The target is an RNA-binding protein from Pseudanabaena.

Target sequence: MEIASAGADWVKELLQLMGYTTSVQQVAAEAFSKTNHDAEETSQGASEGQSESQSKNQPENQPENPNYWLEINHADLQQSQIANIIGQDGSVIDAIQYLANVSLNHHVGSAMQAQSDDRDYHHDHRHGHSFYTVEINNYRSSHLASLQALTEQALQQVRDTGIEFVIKNLSAADRRYVHHLLDSCTDIENFSQGREPHRYLIVKLVTSNGKDLHTTDC

Starting minibinder: QLSAAIIIVYLAYKFAKDDDDEELEELLKYFTLEQFKELIKEFKKDGTHDKKSFRKELKKYIKKYIKKN

Here is the predicted structure of the unmutated complex.
Amino acid sequence: MEIASAGADWVKELLQLMGYTTSVQQVAAEAFSKTNHDAEETSQGASEGQSESQSKNQPENQPENPNYWLEINHADLQQSQIANIIGQDGSVIDAIQYLANVSLNHHVGSAMQAQSDDRDYHHDHRHGHSFYTVEINNYRSSHLASLQALTEQALQQVRDTGIEFVIKNLSAADRRYVHHLLDSCTDIENFSQGREPHRYLIVKLVTSNGKDLHTTDC
Amino acid sequence: QLSAAIIIVYLAYKFAKDDDDEELEELLKYFTLEQFKELIKEFKKDGTHDKKSFRKELKKYIKKYIKKN
């Protein structure tokens, strides 16, 4: 069975059981990033930017955990069907993605372990797992773009007013992404406070006792 | 109108991730689309599902597959 299309076949079949007939394409994340490079240079997907540029400090001799995109073709689907596949706040597409990752990595990982057990004495192959991202109609790209826009808004207001900015209602993953976007700003402190589900992110200017405050750098 | 299949997918995800049901998460590694097809049939026969009943039925169906292997 062709591993290069196993994720696409799996998601397509699941969608058929849900009552949707459409095609699904499996694309390696590096290839998907390059075809969308103008839209994606803002580092919005967790997988695209890092696979192309950051791995140059780490030679590409460890690409045994490839990331794949499973793109659900929305052209033959009605808007109500697309909305149902996404679900409220992405709840359904996140569930599809979770199940795909659990199932595909178990079946694909088991096949690779069976092949490697005659030449491999390692007790653990968790490093051989692939991460699959399920996408439809740019849903995930649009979410990351919204987080980037929100972060830019927070930066602008903090720099303009000097008053800290509080961002509420972000998931832990969203807060990590916003923290990542802010890490390059030397004039900004950012940190999360509170407990789930009420945990929030604070953006504020670094105090002057930090000396050598550069105006720079984001 | 969400289909029974969508509801099953969503609830399986919620129990495994949000409720940290480690037994279910382990069982989902063996989950097949044939089991899902059968689970959809059972879900449609029962008009009402509470969370405990659904979680138990889902684990029961996945375990049947494992035992047949």
């Amino acid at each position: 069975m062709e591993i290069a299309s196993a994720g696409a076949d799996w998601v397509k079949e699941l969608l058929q059981l849900m009552g949707y007939t459409t095609s699904v394409q499996q694309v390696a994340a590096e290839a998907f990033s390059k075809t969308n490079h103008d839209a994606e240079e803002t580092s919005q997907g967790a997988s695209e930017g890092q696979s192309e540029s950051q791995s140059k400090n780490q030679p590409e001799n460890q690409p045994e955990n490839p990331n794949y995109w499973l793109e659900i073709n929305h052209a033959d689907l009605q808007q109500s069907q697309i909305a149902n596949i996404i679900g409220q706040d992405g709840s359904v597409i996140d569930a599809i993605q979770y199940l795909a990752n659990v199932s595909l990595n178990h079946h694909v990982g088991s096949a690779m372990q069976a092949q490697s057990d005659d030449r491999d004495y390692h007790h653990d192959h968790r490093h051989g797992h692939s991460f699959y991202t399920v996408e439809i109609n740019n849903y995930r790209s649009s979410h990351l773009a919204s987080l980037q826009a929100l972060t830019e808004q927070a930066l602008q207001q903090v720099r303009d007013t000097g008053i800290e900015f509080v961002i509420k209602n972000l998931s832990a993953a969203d807060r990590r992404y916003v923290h990542h976007l802010l890490d390059s700003c030397t004039d900004i402190e950012n940190f999360s406070q509170g407990r789930e589900p009420h945990r929030y992110l604070i953006v504020k200017l670094v105090t002057s006792n930090g000396k050598d405050l550069h105006t720079t750098d984001c | 109108q969400l289909s029974a299949a969508i509801i099953i997918v969503y609830l399986a995800y919620k129990f495994a991730k949000d409720d940290d049901d480690e037994e279910l998460e382990e069982l989902l590694k063996y989950f097949t689309l044939e089991q899902f097809k059968e689970l959809i049939k059972e879900f449609k026969k029962d008009g009402t599902h509470d969370k405990k009943s659904f979680r138990k039925e889902l684990k029961k169906y996945i375990k049947k597959y494992i035992k047949k292997n």

All structures and binding outcomes described here come from computation, and none has been measured.

The first candidate puts Lys29→Arg/Tyr30→Leu/Phe31→Gly into the starting binder, and it is a far poorer predicted binder. Originally, Lys29 rests against the target's Val102 and His106, Tyr30 also meets His106, and Phe31 only grazes the target's Ser103 and His107. The mutant has no reliable docked structure, so its contacts are unknown. Losing two aromatic rings and adding a flexible glycine could loosen the end of the binder's second helix, but the three mutations can't be judged separately.

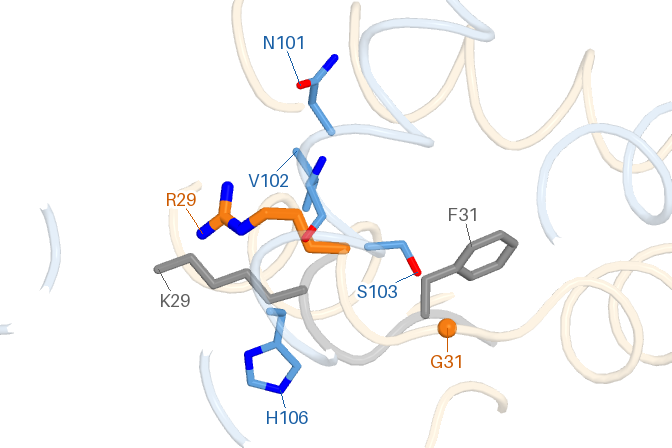
Lys29→Arg and Phe31→Gly laid onto the earlier pose near the target's Asn101, Val102, Ser103 and His106, with old side chains in gray, new ones in orange and target residues in blue. Each close-up shows one of several predicted models, with close polar atoms joined by dashes; the discussion ignores those that don't recur across predictions.

Next comes Lys17→Ser, which brings a large predicted loss. Lys17, on the binder's first helix, lies against the target's Tyr98, and the serine version can't be placed with confidence. Lysine's long hydrocarbon stem can cover part of an aromatic ring, and serine is probably too short to do that job.

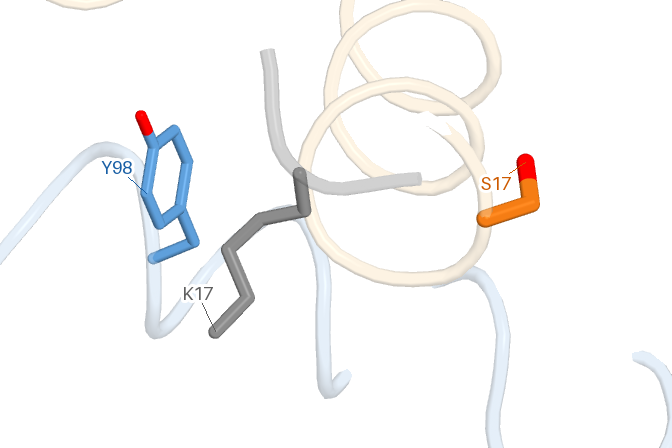
Lys17→Ser overlaid on the earlier pose, beside the target's Tyr98.

Leu28→Asp, in the second helix, is expected to hurt badly. The leucine sits against the target's Tyr98 and Leu99, whereas no dependable binding mode emerges with aspartate. The likely cost is that of putting a short, charged group against a hydrophobic surface, where it would shed water without finding a compensating partner.

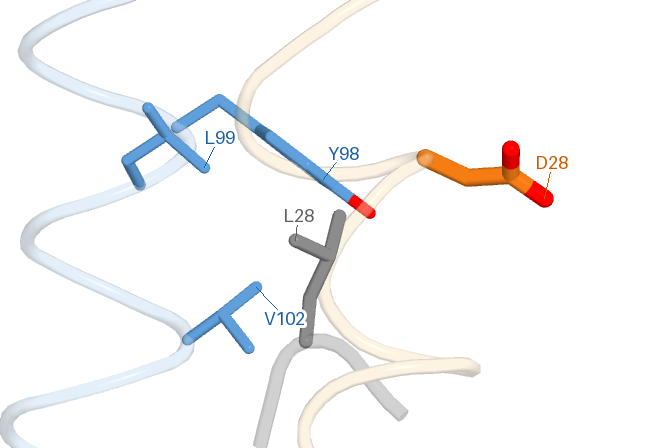
Leu28→Asp on the earlier pose, with the target's Tyr98, Leu99 and Val102.

With Leu33→Asn, the design becomes a much poorer predicted binder. Leu33, in the third helix, nestles among the target's Trp10, Glu13, Leu14 and Leu17. Asparagine is similar in size but polar, and the docking becomes uncertain. This suggests that the patch needs a nonpolar side chain as well as one that fits.

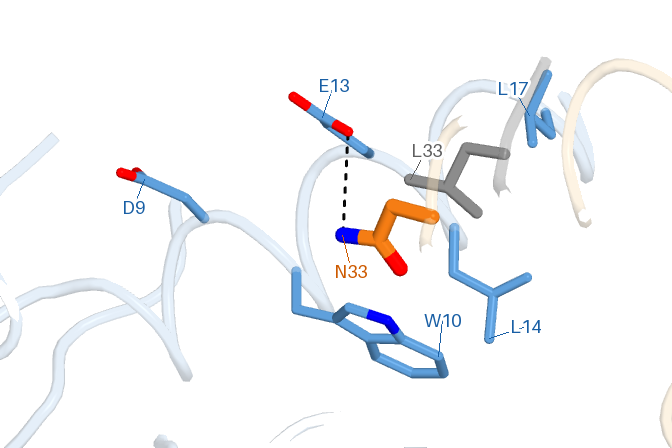
Leu33→Asn beside the target's Asp9, Trp10, Glu13, Leu14 and Leu17.

Ala5→Leu also comes out as a large predicted loss. The alanine, early in the first helix, touches the target's Met18, and the leucine variant finds no convincing orientation. Since both residues are hydrophobic and comfortable in helices, size is the likelier problem: the surfaces may come too close here to admit a leucine.

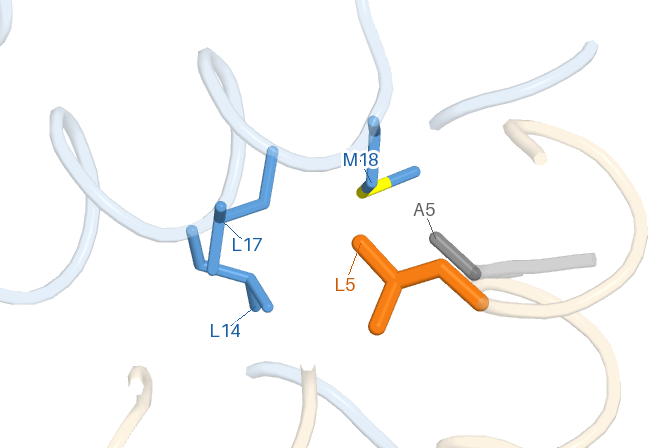
Ala5→Leu near the target's Leu14, Leu17 and Met18.

The combination Ala16→Gly/Lys29→Met/Leu33→Asn is expected to hurt severely, and its placement is unresolved. It alters the binder's contacts with the target's Tyr98 (from Ala16), Val102 and His106 (from Lys29), and the patch around Trp10 (from Leu33). Glycine can destabilize a helix, but Leu33→Asn causes a large predicted loss on its own, so this candidate says little about the other two mutations.

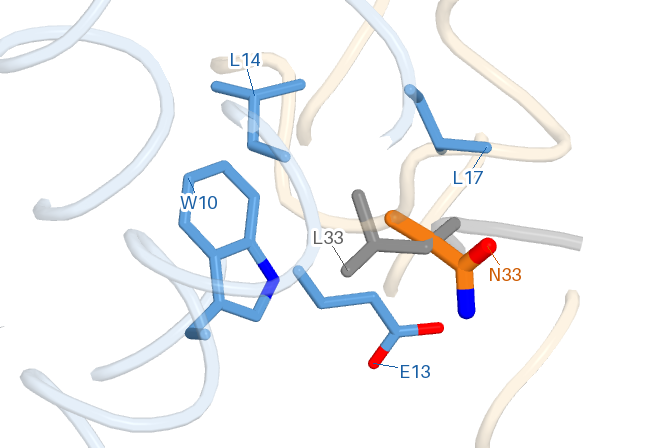
Leu33→Asn superimposed on the earlier pose, with the target's Trp10, Glu13, Leu14 and Leu17.

Tyr10→Arg/Ala16→Phe/Leu33→Phe gives a far poorer predicted binder. Before the change, the binder's Tyr10 leans on the target's Ser91, Ala16 on Tyr98, and Leu33 on the Trp10 patch. Afterward there is no trustworthy complex to inspect. Either phenylalanine might crowd a site that holds a smaller residue, though the arginine could also be responsible. The starting design is still the current lead.

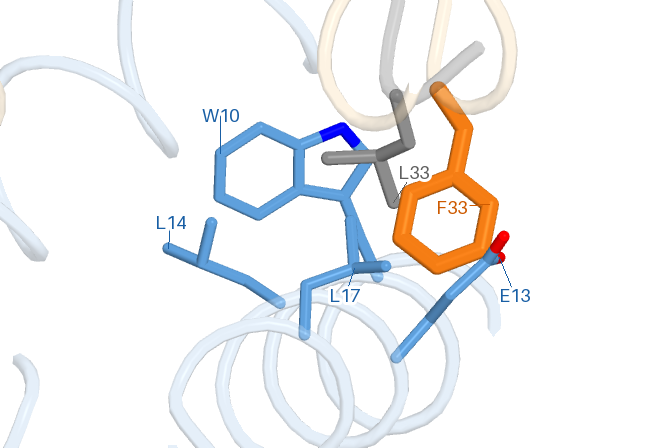
Leu33→Phe placed on the earlier pose among the target's Trp10, Glu13, Leu14 and Leu17.

Val9→Ile, in the first helix, yields a predicted gain. Valine contacts the target's Ala95, Ile96 and Leu99. Isoleucine keeps Ala95 and Leu99, gives up Ile96, and reaches Leu14 and Met18, so it spans two helical stretches of the target. One extra carbon on the same branched, nonpolar framework seems to fill the space between them more completely. This candidate becomes the current lead.

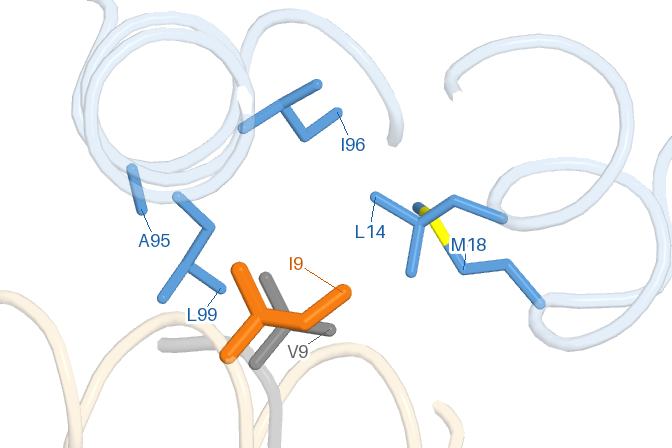
Val9→Ile with the target's Leu14, Met18, Ala95, Ile96 and Leu99.

Adding Glu25→His makes a better predicted binder again. The glutamate, on the second helix, hardly reaches the target's Tyr98, while histidine both lies against that residue and forms a hydrogen bond to it. A ring with polar nitrogens is a plausible match for tyrosine, which offers an aromatic surface and a hydroxyl. The current lead now carries Ile9 and His25.

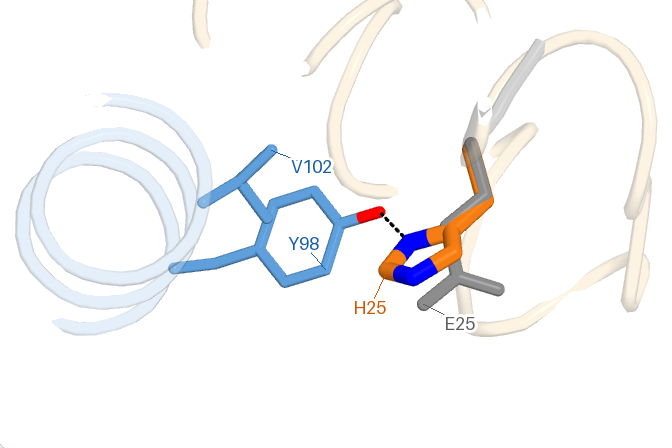
Glu25→His next to the target's Tyr98 and Val102.

On that background, Leu33→Lys is expected to hurt a great deal. Leucine's fit against the target's Trp10, Glu13, Leu14 and Leu17 gives way to an ill-defined complex. Lysine could in principle pair with Glu13, but any such attraction apparently fails to make up for removing a branched hydrophobic group from the tryptophan and leucines.

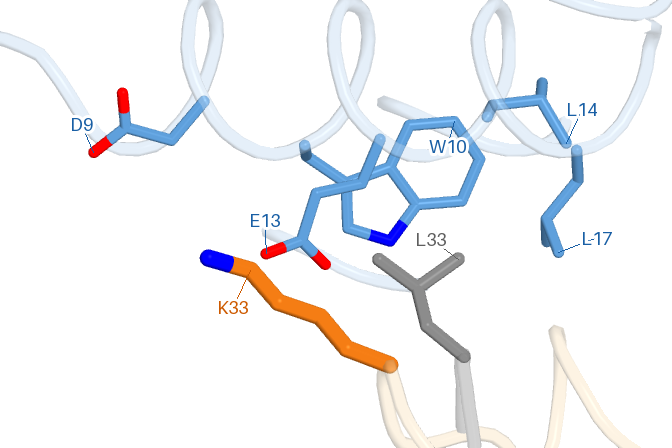
Leu33→Lys near the target's Asp9, Trp10, Glu13, Leu14 and Leu17.

Ser3→Val produces a predicted loss, though a less severe one. The serine, in the loop before the first helix, just brushes the target's Met18, and valine makes no lasting contact. The binder's Leu2 picks up the target's Met18 and Tyr20, but Ile6 loses Met18 and Leu28 loses Tyr98. Serine often caps the start of a helix, which valine does poorly, so the mutation may subtly change how the binder sits.

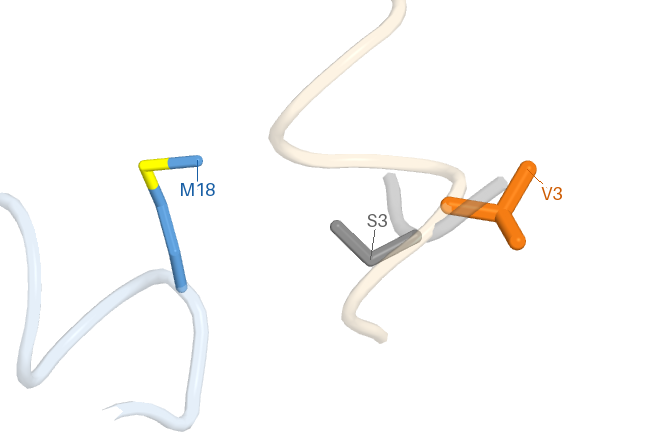
Ser3→Val beside the target's Met18.

Leu28→Phe is a much poorer predicted binder than the current lead. Phenylalanine touches the same target residues as leucine, Tyr98 and Leu99, so the contacts don't explain the drop. Taken with the aspartate result, it suggests that this site cares about shape as well as hydrophobicity.

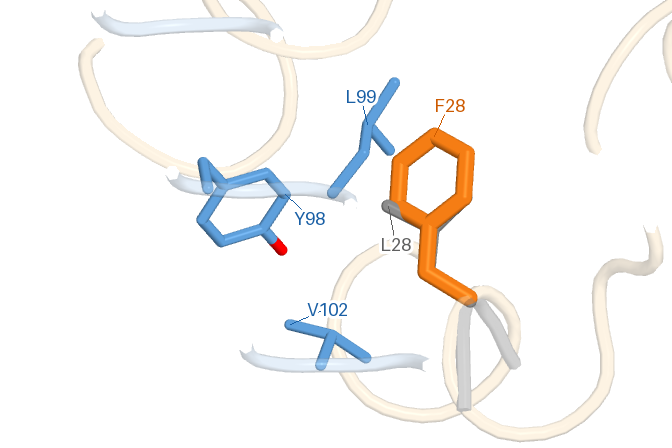
Leu28→Phe with the target's Tyr98, Leu99 and Val102.

A large predicted loss follows Lys29→Val. Valine still meets the target's Val102 and His106, but over in the third helix the binder's Phe36 loses touch with the target's Leu17. Valine is shorter than lysine and less suited to a helix, so it may shift the neighboring structure, although the contacts don't establish that.

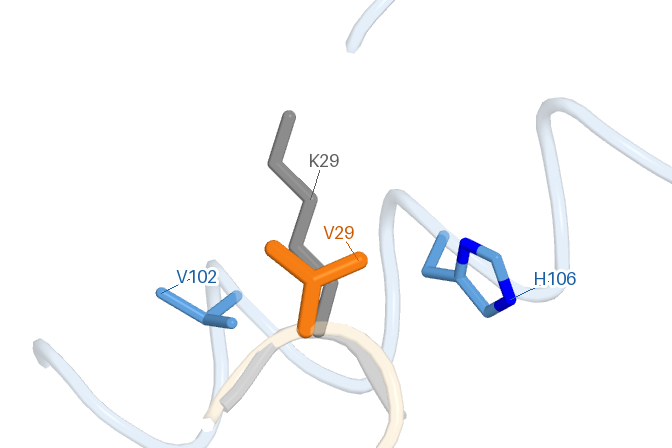
Lys29→Val by the target's Val102 and His106.

Ala5→Leu/Ile9→Thr/Lys29→Ile is expected to hurt heavily, and it leaves the binder without a credible position on the target. Threonine puts a hydroxyl where Ile9 meets the target's Leu14, Met18, Ala95 and Leu99. Isoleucine replaces the lysine facing Val102 and His106, and leucine adds bulk beside Met18. Each is a reasonable suspect, but only Ala5→Leu has been tested alone, with a large predicted loss in the starting design.

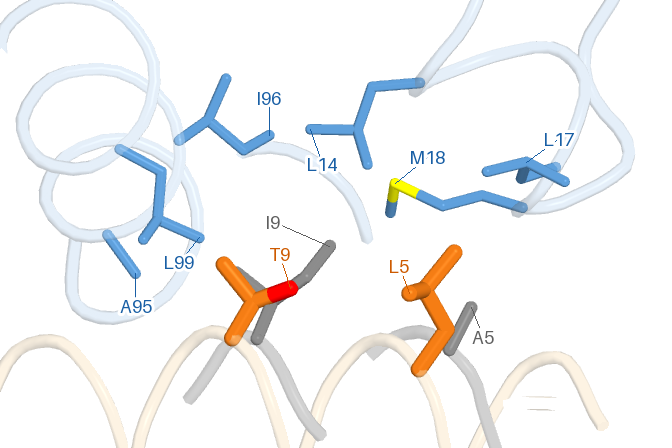
Ile9→Thr and Ala5→Leu with the target's Leu14, Leu17, Met18, Ala95, Ile96 and Leu99.

Leu33→Glu results in another steep predicted loss, with no settled arrangement on the target. It removes leucine's hydrophobic contact with the Trp10 patch and would put a negative charge near the target's Glu13. Repulsion may contribute, but neutral asparagine and positive lysine also fare badly, so the missing leucine is the simpler explanation.

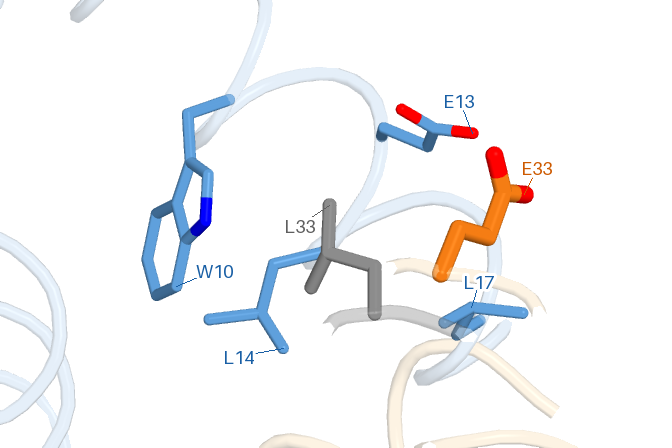
Leu33→Glu mapped onto the earlier pose, near the target's Trp10, Glu13, Leu14 and Leu17.

Tyr10→Gln/His25→Gln/Phe36→Leu delivers a predicted gain and takes over as the current lead. Where the binder's Tyr10 simply rests on the target's Ser91, glutamine hydrogen-bonds to it and also touches Val92. Gln25 gives up histidine's hydrogen bond and only skims the target's Tyr98, while Leu36 keeps phenylalanine's contact with Leu17 but not with Leu14. Elsewhere, the binder's Ser3 settles against the target's Met18 and Ala5 gains Leu17, as Leu28 loses Tyr98. A flexible amide suits a serine hydroxyl, so the new hydrogen bond may help, but the gain can only be assigned to the three mutations together.

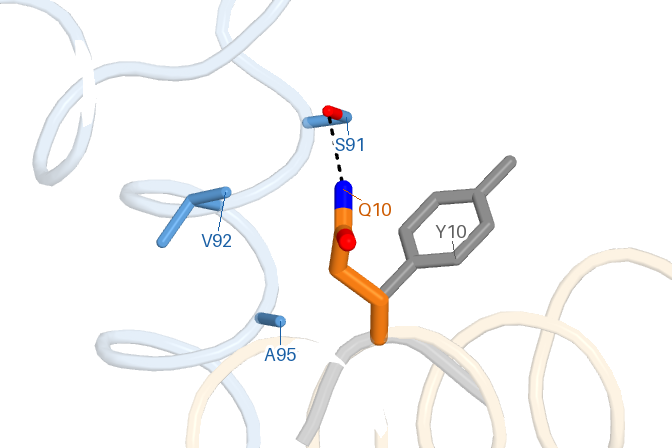
Tyr10→Gln with the target's Ser91, Val92 and Ala95.

That candidate is the best overall. It differs from the start by Val9→Ile/Tyr10→Gln/Glu25→Gln/Phe36→Leu and is a far better predicted binder, with a confidently modelled interface.

Final sequence: QLSAAIIIIQLAYKFAKDDDDEELQELLKYFTLEQLKELIKEFKKDGTHDKKSFRKELKKYIKKYIKKN

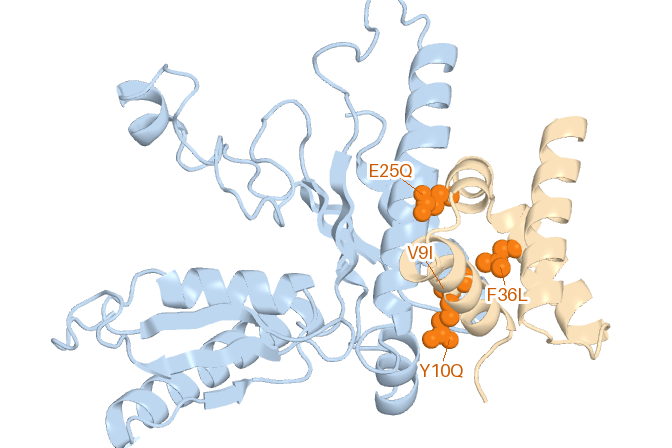
The whole final complex, with the target in pale blue, the binder in pale orange and side chains that differ from the start as orange spheres.

For this target, the predictions favor closely fitted aliphatic side chains at the heart of the interface. The binder's Ile9 bridges the target's Leu14 and Met18 to Ala95 and Leu99, with a small Ala5 and Ile6 alongside on Met18. Leucine is preferred at binder position 28, against the target's Leu99, and at 33, against Trp10, Glu13 and Leu14. The binder's Leu36 and Lys37 cover the target's Leu17.

Around that core, the predictions favor long lysines at binder positions 17 and 29, facing the target's Tyr98 and its Val102 and His106, respectively, and serine over valine at 3. The binder's Tyr13 and Ala16 also lie on Tyr98, and Tyr30 meets His106. Hydrogen bonds run from the binder's Gln10 to the target's Ser91 and from the Phe31 backbone to Ser103, though neither is tested in isolation. Histidine does better than glutamate at binder position 25, but the best design manages with glutamine.

The changes to avoid, going by these predictions, are polar or charged residues at binder positions 28 and 33, extra bulk at 5 and 28, and short replacements for the lysines at 17 and 29.